Scientist: The target is large ribosomal subunit protein uL29 from Anaplasma: MSTVAEMEKKSSKELSERLAALRRDLIEHIFESKSGGVVNAARRSVIKKEIARVLTVLSLRKIRGENV

The starting antibody Fv, numbered sequentially along each chain, is: VH: QVQLVQSGGEVKKPGASVKVSCKASGYKFTSYRISWVRQAPGQGLEWMGWIRTDKGSTNYEQKFQGRVTMTTDTSTGTAYMELRSLTSDDTAVYYCARAFTFYDDDDVYQLMEVWGQGTTVTVSS VL: DIQLTQSPDSLAVSLGERATINCKSSQSLFDKYYGIYLLAWYQQKPGQPPKLLIYWANKRYSGVPDRFSGSGSGTDFTLTISSLQAEDVAVYYCQQFKGGNITFGGGTKVDIK

Structure prediction before any mutation:
Amino acid sequence: MSTVAEMEKKSSKELSERLAALRRDLIEHIFESKSGGVVNAARRSVIKKEIARVLTVLSLRKIRGENV
Amino acid sequence: QVQLVQSGGEVKKPGASVKVSCKASGYKFTSYRISWVRQAPGQGLEWMGWIRTDKGSTNYEQKFQGRVTMTTDTSTGTAYMELRSLTSDDTAVYYCARAFTFYDDDDVYQLMEVWGQGTTVTVSS
Amino acid sequence: DIQLTQSPDSLAVSLGERATINCKSSQSLFDKYYGIYLLAWYQQKPGQPPKLLIYWANKRYSGVPDRFSGSGSGTDFTLTISSLQAEDVAVYYCQQFKGGNITFGGGTKVDIK
């Protein structure tokens, strides 16, 4: 589990790479679910929440004028 | 088990219309889009458009705008493609394909994972 | 409009040898939101509909043998068949789906030498 505070320790580059990986995990999960797999709504929700946390940190850095 | 079965081949004269059916089975019809792709003899694949089976909305390739109509019948799980004002350049095999999307409302991602057997349409004078 | 150019137009490869097919896009196929390339590969045997092989440039579809692999980035993509088998004789197509409209490459015919 990652908190916003833990994410603030990472570079914007590291967070952007994390974000792409999380989004890829999400669409892989959706693809598996639509291909006849069992839908795991809890996992989908966890991935979406982590994405939201990363985006929050990146947005706050942009507001503060940091290099993102 | 997932299957798309298309209507039989047709011979048409120039100026006529053709309507090809695509009967889906083995999955929830409204969960996937249907794309239509054609292939002229000895030629490559040409995308014609897609239809959302849940809402009936369509996206047609520019070349076919005004000549093509795609519809569905959700009660039978069948998609239809009608091409009007046929010319000899429309002689081709017409495929339907089940298209995967990544978003409920956004269809920018199209993977055609299941294809129908194809319907040969011959347009001759 | 995004154009896809495949090369070569045809290829003859000895049984058990490596076949390499190239696809070049007129624009980058990178989707920065998902971090994927919006490119797929299809196999079409004579008299059959196309079959999905590779999606997102490098992911094998379910049931596709591991001798098939996809690679590339940006505008340059490659389909590799590591050890060509008799059943691999087909025409191979790349497909892009960036921007809502779909285009296919012109195809590459693969034969046994």

Colleague: The structures and binding effects here are all computed estimates, not measurements.

Scientist: The first candidate is VL Y33S+I36D, in CDR-L1. The starting design has no reliable pose, so neither original residue has known contacts. What's the binding verdict?

Colleague: Unfavorable: weaker predicted binding. The pose remains uncertain, so contacts can't explain why.

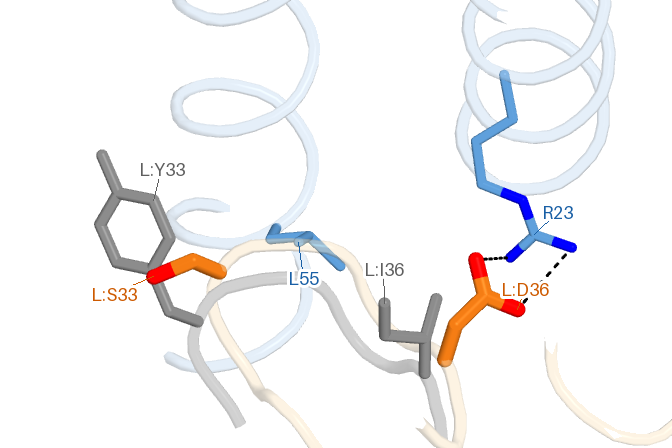
VL Y33S+I36D near target R23 and L55, with the old binder overlaid on the new pose, old side chains gray, new ones orange and target residues blue. In every panel, a dashed line is a polar contact in that particular model; some don't hold up in repeat predictions, and the text doesn't count them.

Scientist: How would you describe the impact of VL Y34E+G35E+I36L, in the same unplaced loop?

Colleague: Negative, most likely. Again no dependable pose emerges, and the three substitutions can't be judged separately.

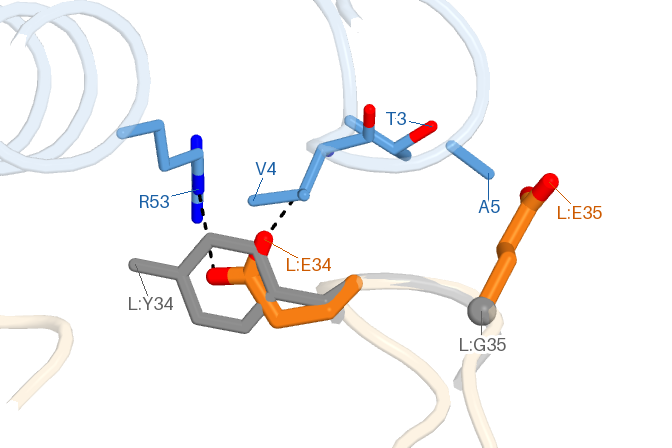
VL Y34E+G35E near target T3, V4, A5 and R53, with the old binder overlaid on the new pose.

Scientist: How would binding shift with VL I36A alone, still with no contacts to go on?

Colleague: It is predicted to strengthen greatly, making this the baseline. A credible pose appears, though A36 only grazes target R24. Perhaps shedding the branched side chain lets the loop settle against the target's helix.

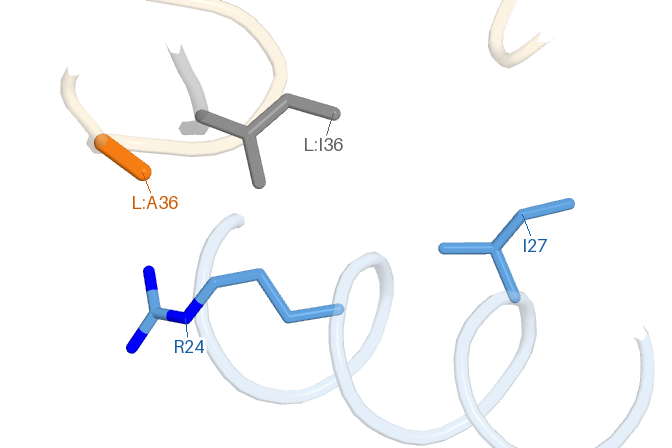
VL I36A with target R24 and I27.

Scientist: VH S31 in CDR-H1 and D54 in CDR-H2 make no steady contact. Does S31D+D54S strengthen or weaken the complex?

Colleague: Neither, by prediction, so the baseline stays. Both positions remain out of contact, and VH R98 stops packing against target K34 at little apparent cost.

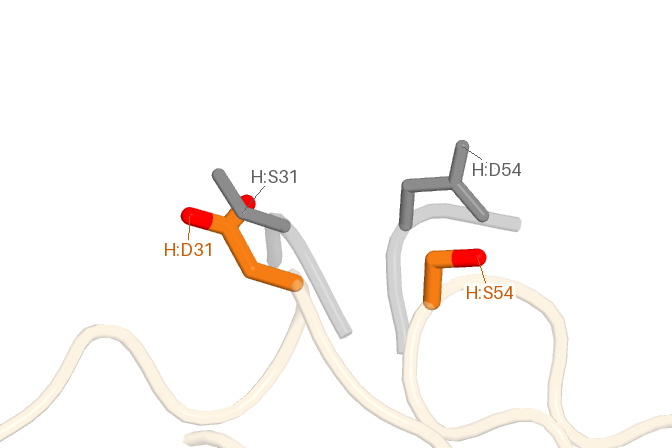
VH S31D+D54S, with no target residue close enough to show.

Scientist: VH Y27 rests on target S35. VL Y34 packs against target R23, R24 and I27, with a backbone hydrogen bond to R24. What's the verdict on VH Y27N+VL Y34F?

Colleague: Very unfavorable: much weaker predicted binding, and the pose becomes unreliable. Losing either the VH ring or the VL hydroxyl could be responsible.

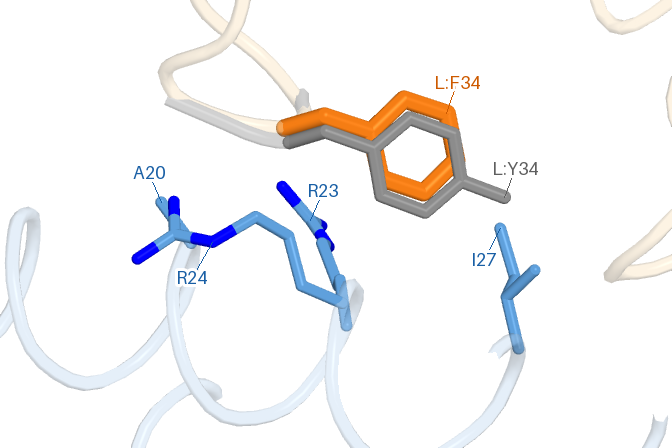
VL Y34F with target A20, R23, R24 and I27.

Scientist: VL K32 brushes target A20, while VL Y33 packs against and hydrogen-bonds to target R23. What impact does K32Y+Y33D have?

Colleague: Strongly negative, most likely, with no trustworthy pose left. Aspartate could pair with arginine, but it lacks tyrosine's broad face, which may matter more here. The bulky new Y32 could also be at fault.

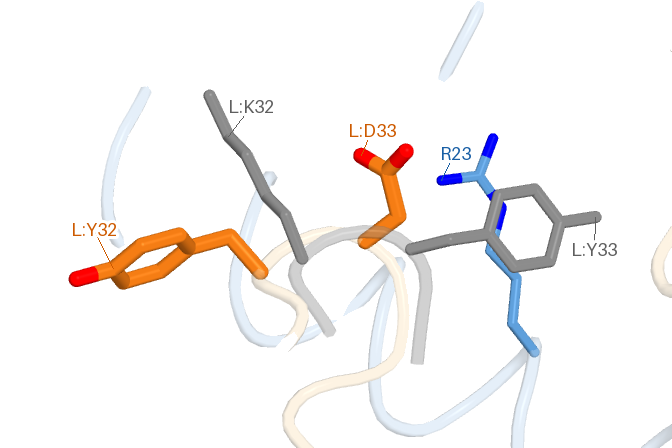
VL K32Y+Y33D with target R23.

Scientist: VL framework residue Y55 packs against target E28, F31 and E32, hydrogen-bonding to E32. VL Y61 in CDR-L2 touches target F31, E32 and K34. How would binding shift with VL Y55L+Y61F plus VH Y27N, at the position touching target S35?

Colleague: It would likely weaken. VH N27 loses contact, VL L55 merely skims E28, and VL F61 keeps only F31. VL S62 loses its backbone hydrogen bond to E32, and VH R98 lets go of target K34. The tyrosines may support this polar rim, though their roles aren't separable.

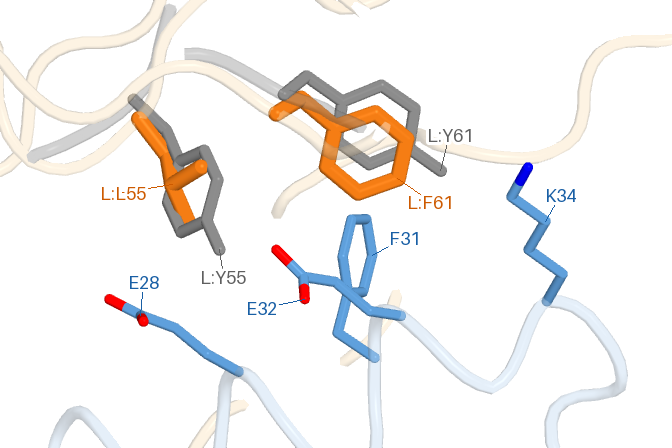
VL Y55L+Y61F with target E28, F31, E32 and K34.

Scientist: In CDR-H3, VH V108 has no steady contact and E113 packs against target F31. Does V108Q+E113D strengthen or weaken the complex?

Colleague: Neither is expected, and the baseline stands. Neither new residue holds a contact. VH R98 releases target K34 and VL L52 leaves F31, while VH Y32 gains K34 and VL W56 gains target E28. These exchanges may cancel out.

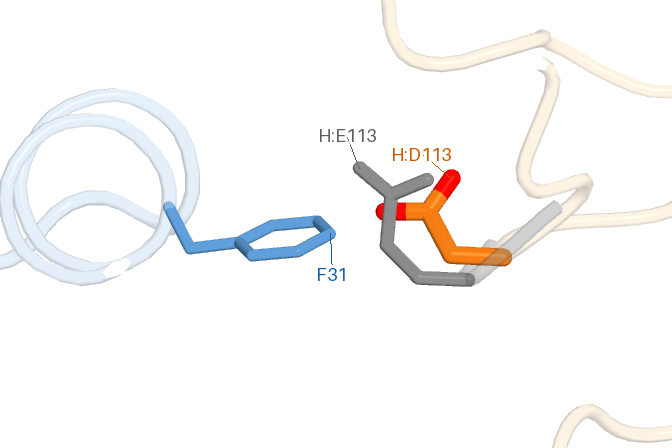
VH E113D with target F31.

Scientist: VH Y32 touches target G36, VH Y109 has no steady partner, and VH E113 lies against target F31. What's the verdict on Y32F+Y109H+E113D?

Colleague: Favorable: stronger predicted binding, and all three enter the baseline. VH F32 and F100 now pack against target K34, replacing VH R98. D113 keeps F31 and hydrogen-bonds to target S35, while H109 makes no steady contact. VL Y55 and Y61 lose packing on target E32. Aromatic rings plausibly suit lysine's long hydrocarbon stem, but no single substitution can take the credit.

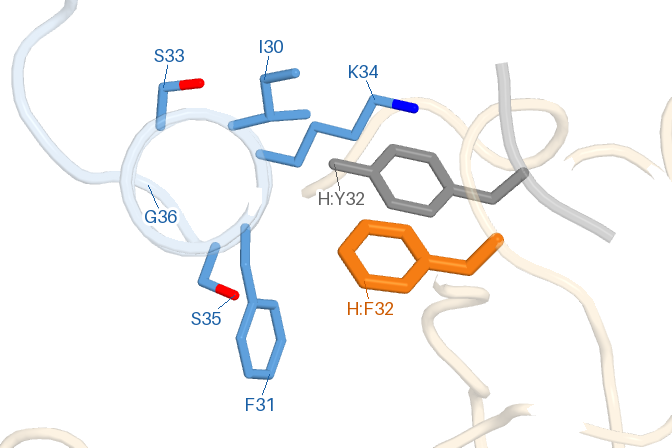
VH Y32F with target I30, F31, S33, K34, S35 and G36.

Scientist: VL Y37 in CDR-L1 has no lasting target contact. How would you describe the impact of Y37N?

Colleague: Negligible, most likely, so it isn't kept. Asparagine makes no contact either, which probably explains the tolerance.

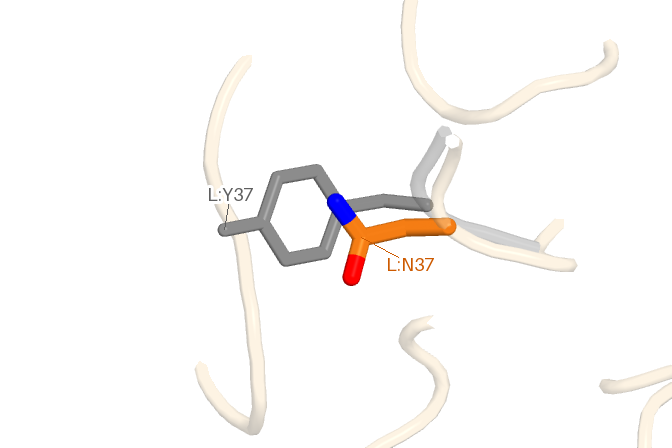
VL Y37N, with no target residue near enough to draw.

Scientist: VL Y33 packs against target R23, and VL A36 grazes target R24. How would binding shift with Y33S+A36S?

Colleague: It would likely weaken sharply. S33 only brushes target A20 and R23, S36 still grazes R24, and the pose shifts. VH F32 and F100 leave target K34, and VH D113 loses its bond to target S35. VH Y103 gains target L26 and VL Y61 gains K34, apparently without compensating. I suspect the missing ring, though A36S may contribute.

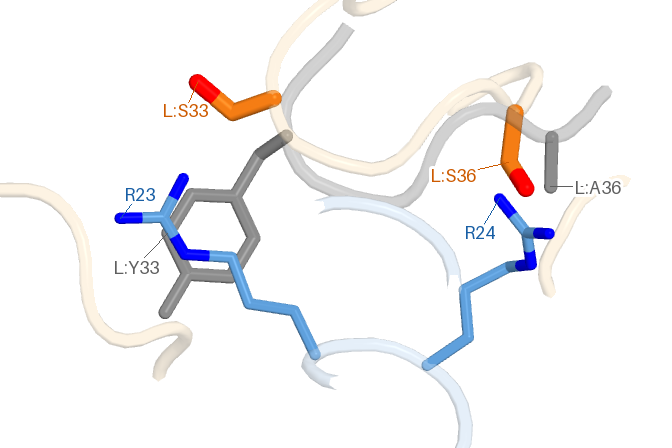
VL Y33S+A36S with target R23 and R24.

Scientist: VH L111 in CDR-H3 packs against target F31, while VL N101 in CDR-L3 has no steady contact. Does VH L111I+VL N101S strengthen or weaken the complex?

Colleague: It is predicted to strengthen it, and both join the baseline. I111 stays on F31, and S101 remains out of contact. VH F32 gains F31, and VH S31 gains a backbone hydrogen bond to target K34. Meanwhile, VH D113 loses its bond to target S35, VL W56 its bond to target E28, and VL Y55 its packing on E28. Isoleucine's different branching may improve the fit around F31, but its effect isn't isolated.

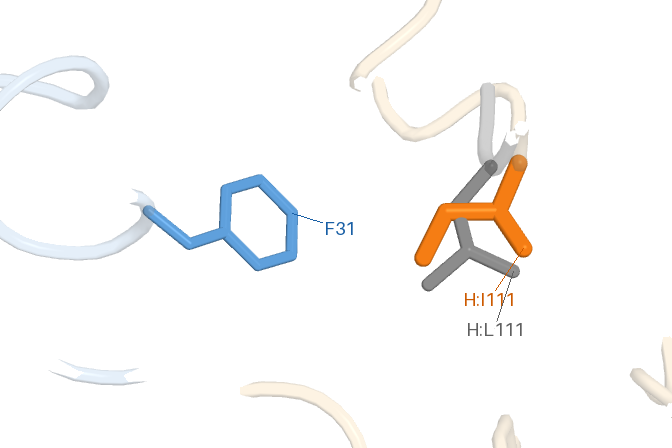
VH L111I with target F31.

Scientist: VL W56 in CDR-L2 packs against target R24, I27 and E28. What's the verdict on W56Y?

Colleague: Very unfavorable: much weaker predicted binding. The binder adopts a different pose, with Y56 on target I27 and I30. Tryptophan's larger double ring is probably needed to span the original three residues.

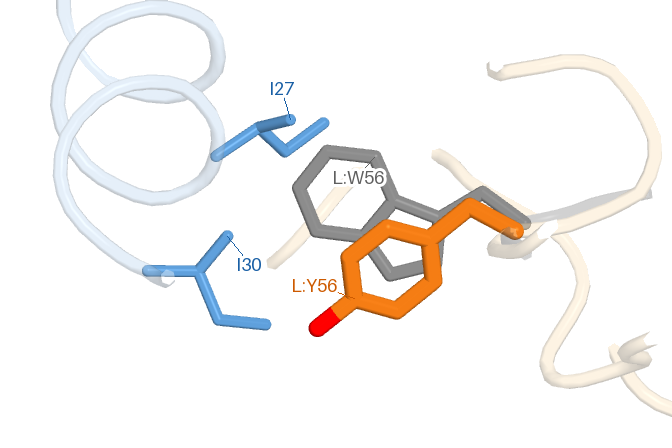
VL W56Y with target I27 and I30, the old binder overlaid on the new pose.

Scientist: VL Y34 still lies against target R23, R24 and I27, its backbone bonded to R24. What impact does Y34P have?

Colleague: Strongly negative, most likely. The backbone bond survives and VL Y55 gains a hydrogen bond to target E28, but position 34 loses all its packing. That suggests the tyrosine side chain matters, although proline may also constrain the loop.

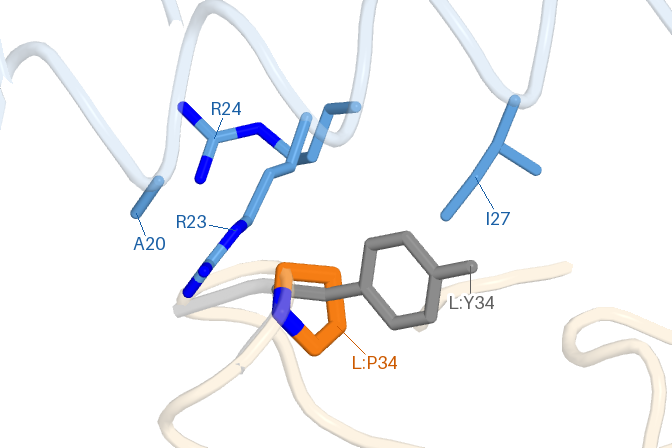
VL Y34P with target A20, R23, R24 and I27.

Scientist: VH F102 in CDR-H3 rests on target I27, and VL Y61 on target F31. How would binding shift with VH F102L+VL Y61E?

Colleague: It would likely weaken greatly. The pose changes, with L102 on target I30 and E61 forming a salt bridge with target K34. A new charge pair apparently can't make up for two rings on hydrophobic partners, though either substitution could dominate.

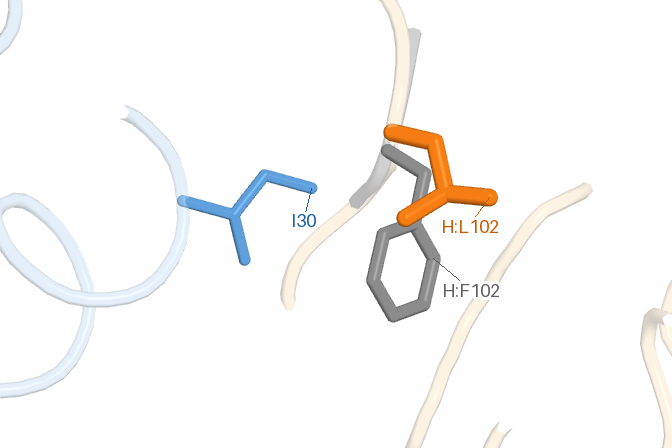
VH F102L with target I30, the old binder overlaid on the new pose.

Scientist: Which design comes out best overall?

Colleague: The one carrying VH Y32F+Y109H+L111I+E113D and VL I36A+N101S. It has a confidently modelled interface and far stronger predicted binding than the start.

Its sequence is: VH: QVQLVQSGGEVKKPGASVKVSCKASGYKFTSFRISWVRQAPGQGLEWMGWIRTDKGSTNYEQKFQGRVTMTTDTSTGTAYMELRSLTSDDTAVYYCARAFTFYDDDDVHQIMDVWGQGTTVTVSS VL: DIQLTQSPDSLAVSLGERATINCKSSQSLFDKYYGAYLLAWYQQKPGQPPKLLIYWANKRYSGVPDRFSGSGSGTDFTLTISSLQAEDVAVYYCQQFKGGSITFGGGTKVDIK

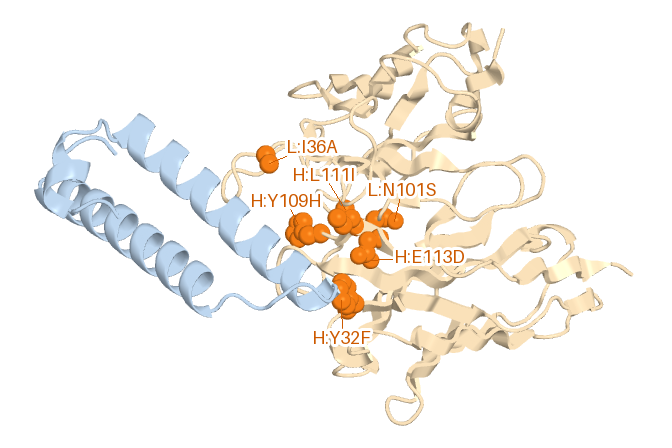
The whole final complex, target pale blue and binder pale orange, with side chains that differ from the start as orange spheres.

Scientist: So what does this target want from a binder?

Colleague: The predictions favor aromatic and hydrophobic side chains covering the helical stretch from target R23 to S35. Target F31 is the hub, surrounded by VH F32, F100, I111 and D113 and VL Y55 and Y61. VH F100 also covers target I27, I30 and K34, and VH F102 adds a ring on I27. Toward the other end, they favor tyrosines at VL 33 and 34 against the arginines, tryptophan at VL 56, and a small alanine at VL 36.

Polar contacts complete the modelled interface. The backbones of VL Y34 and G35 bond to target R24, and that of VH S31 to target K34. VH R98 bonds to target S35, and VL K59 forms a salt bridge with target E28.

The predictions argue against shrinking VL W56, putting proline at VL 34, or trading the contacting rings for small or acidic residues, even when an opposite charge lies nearby.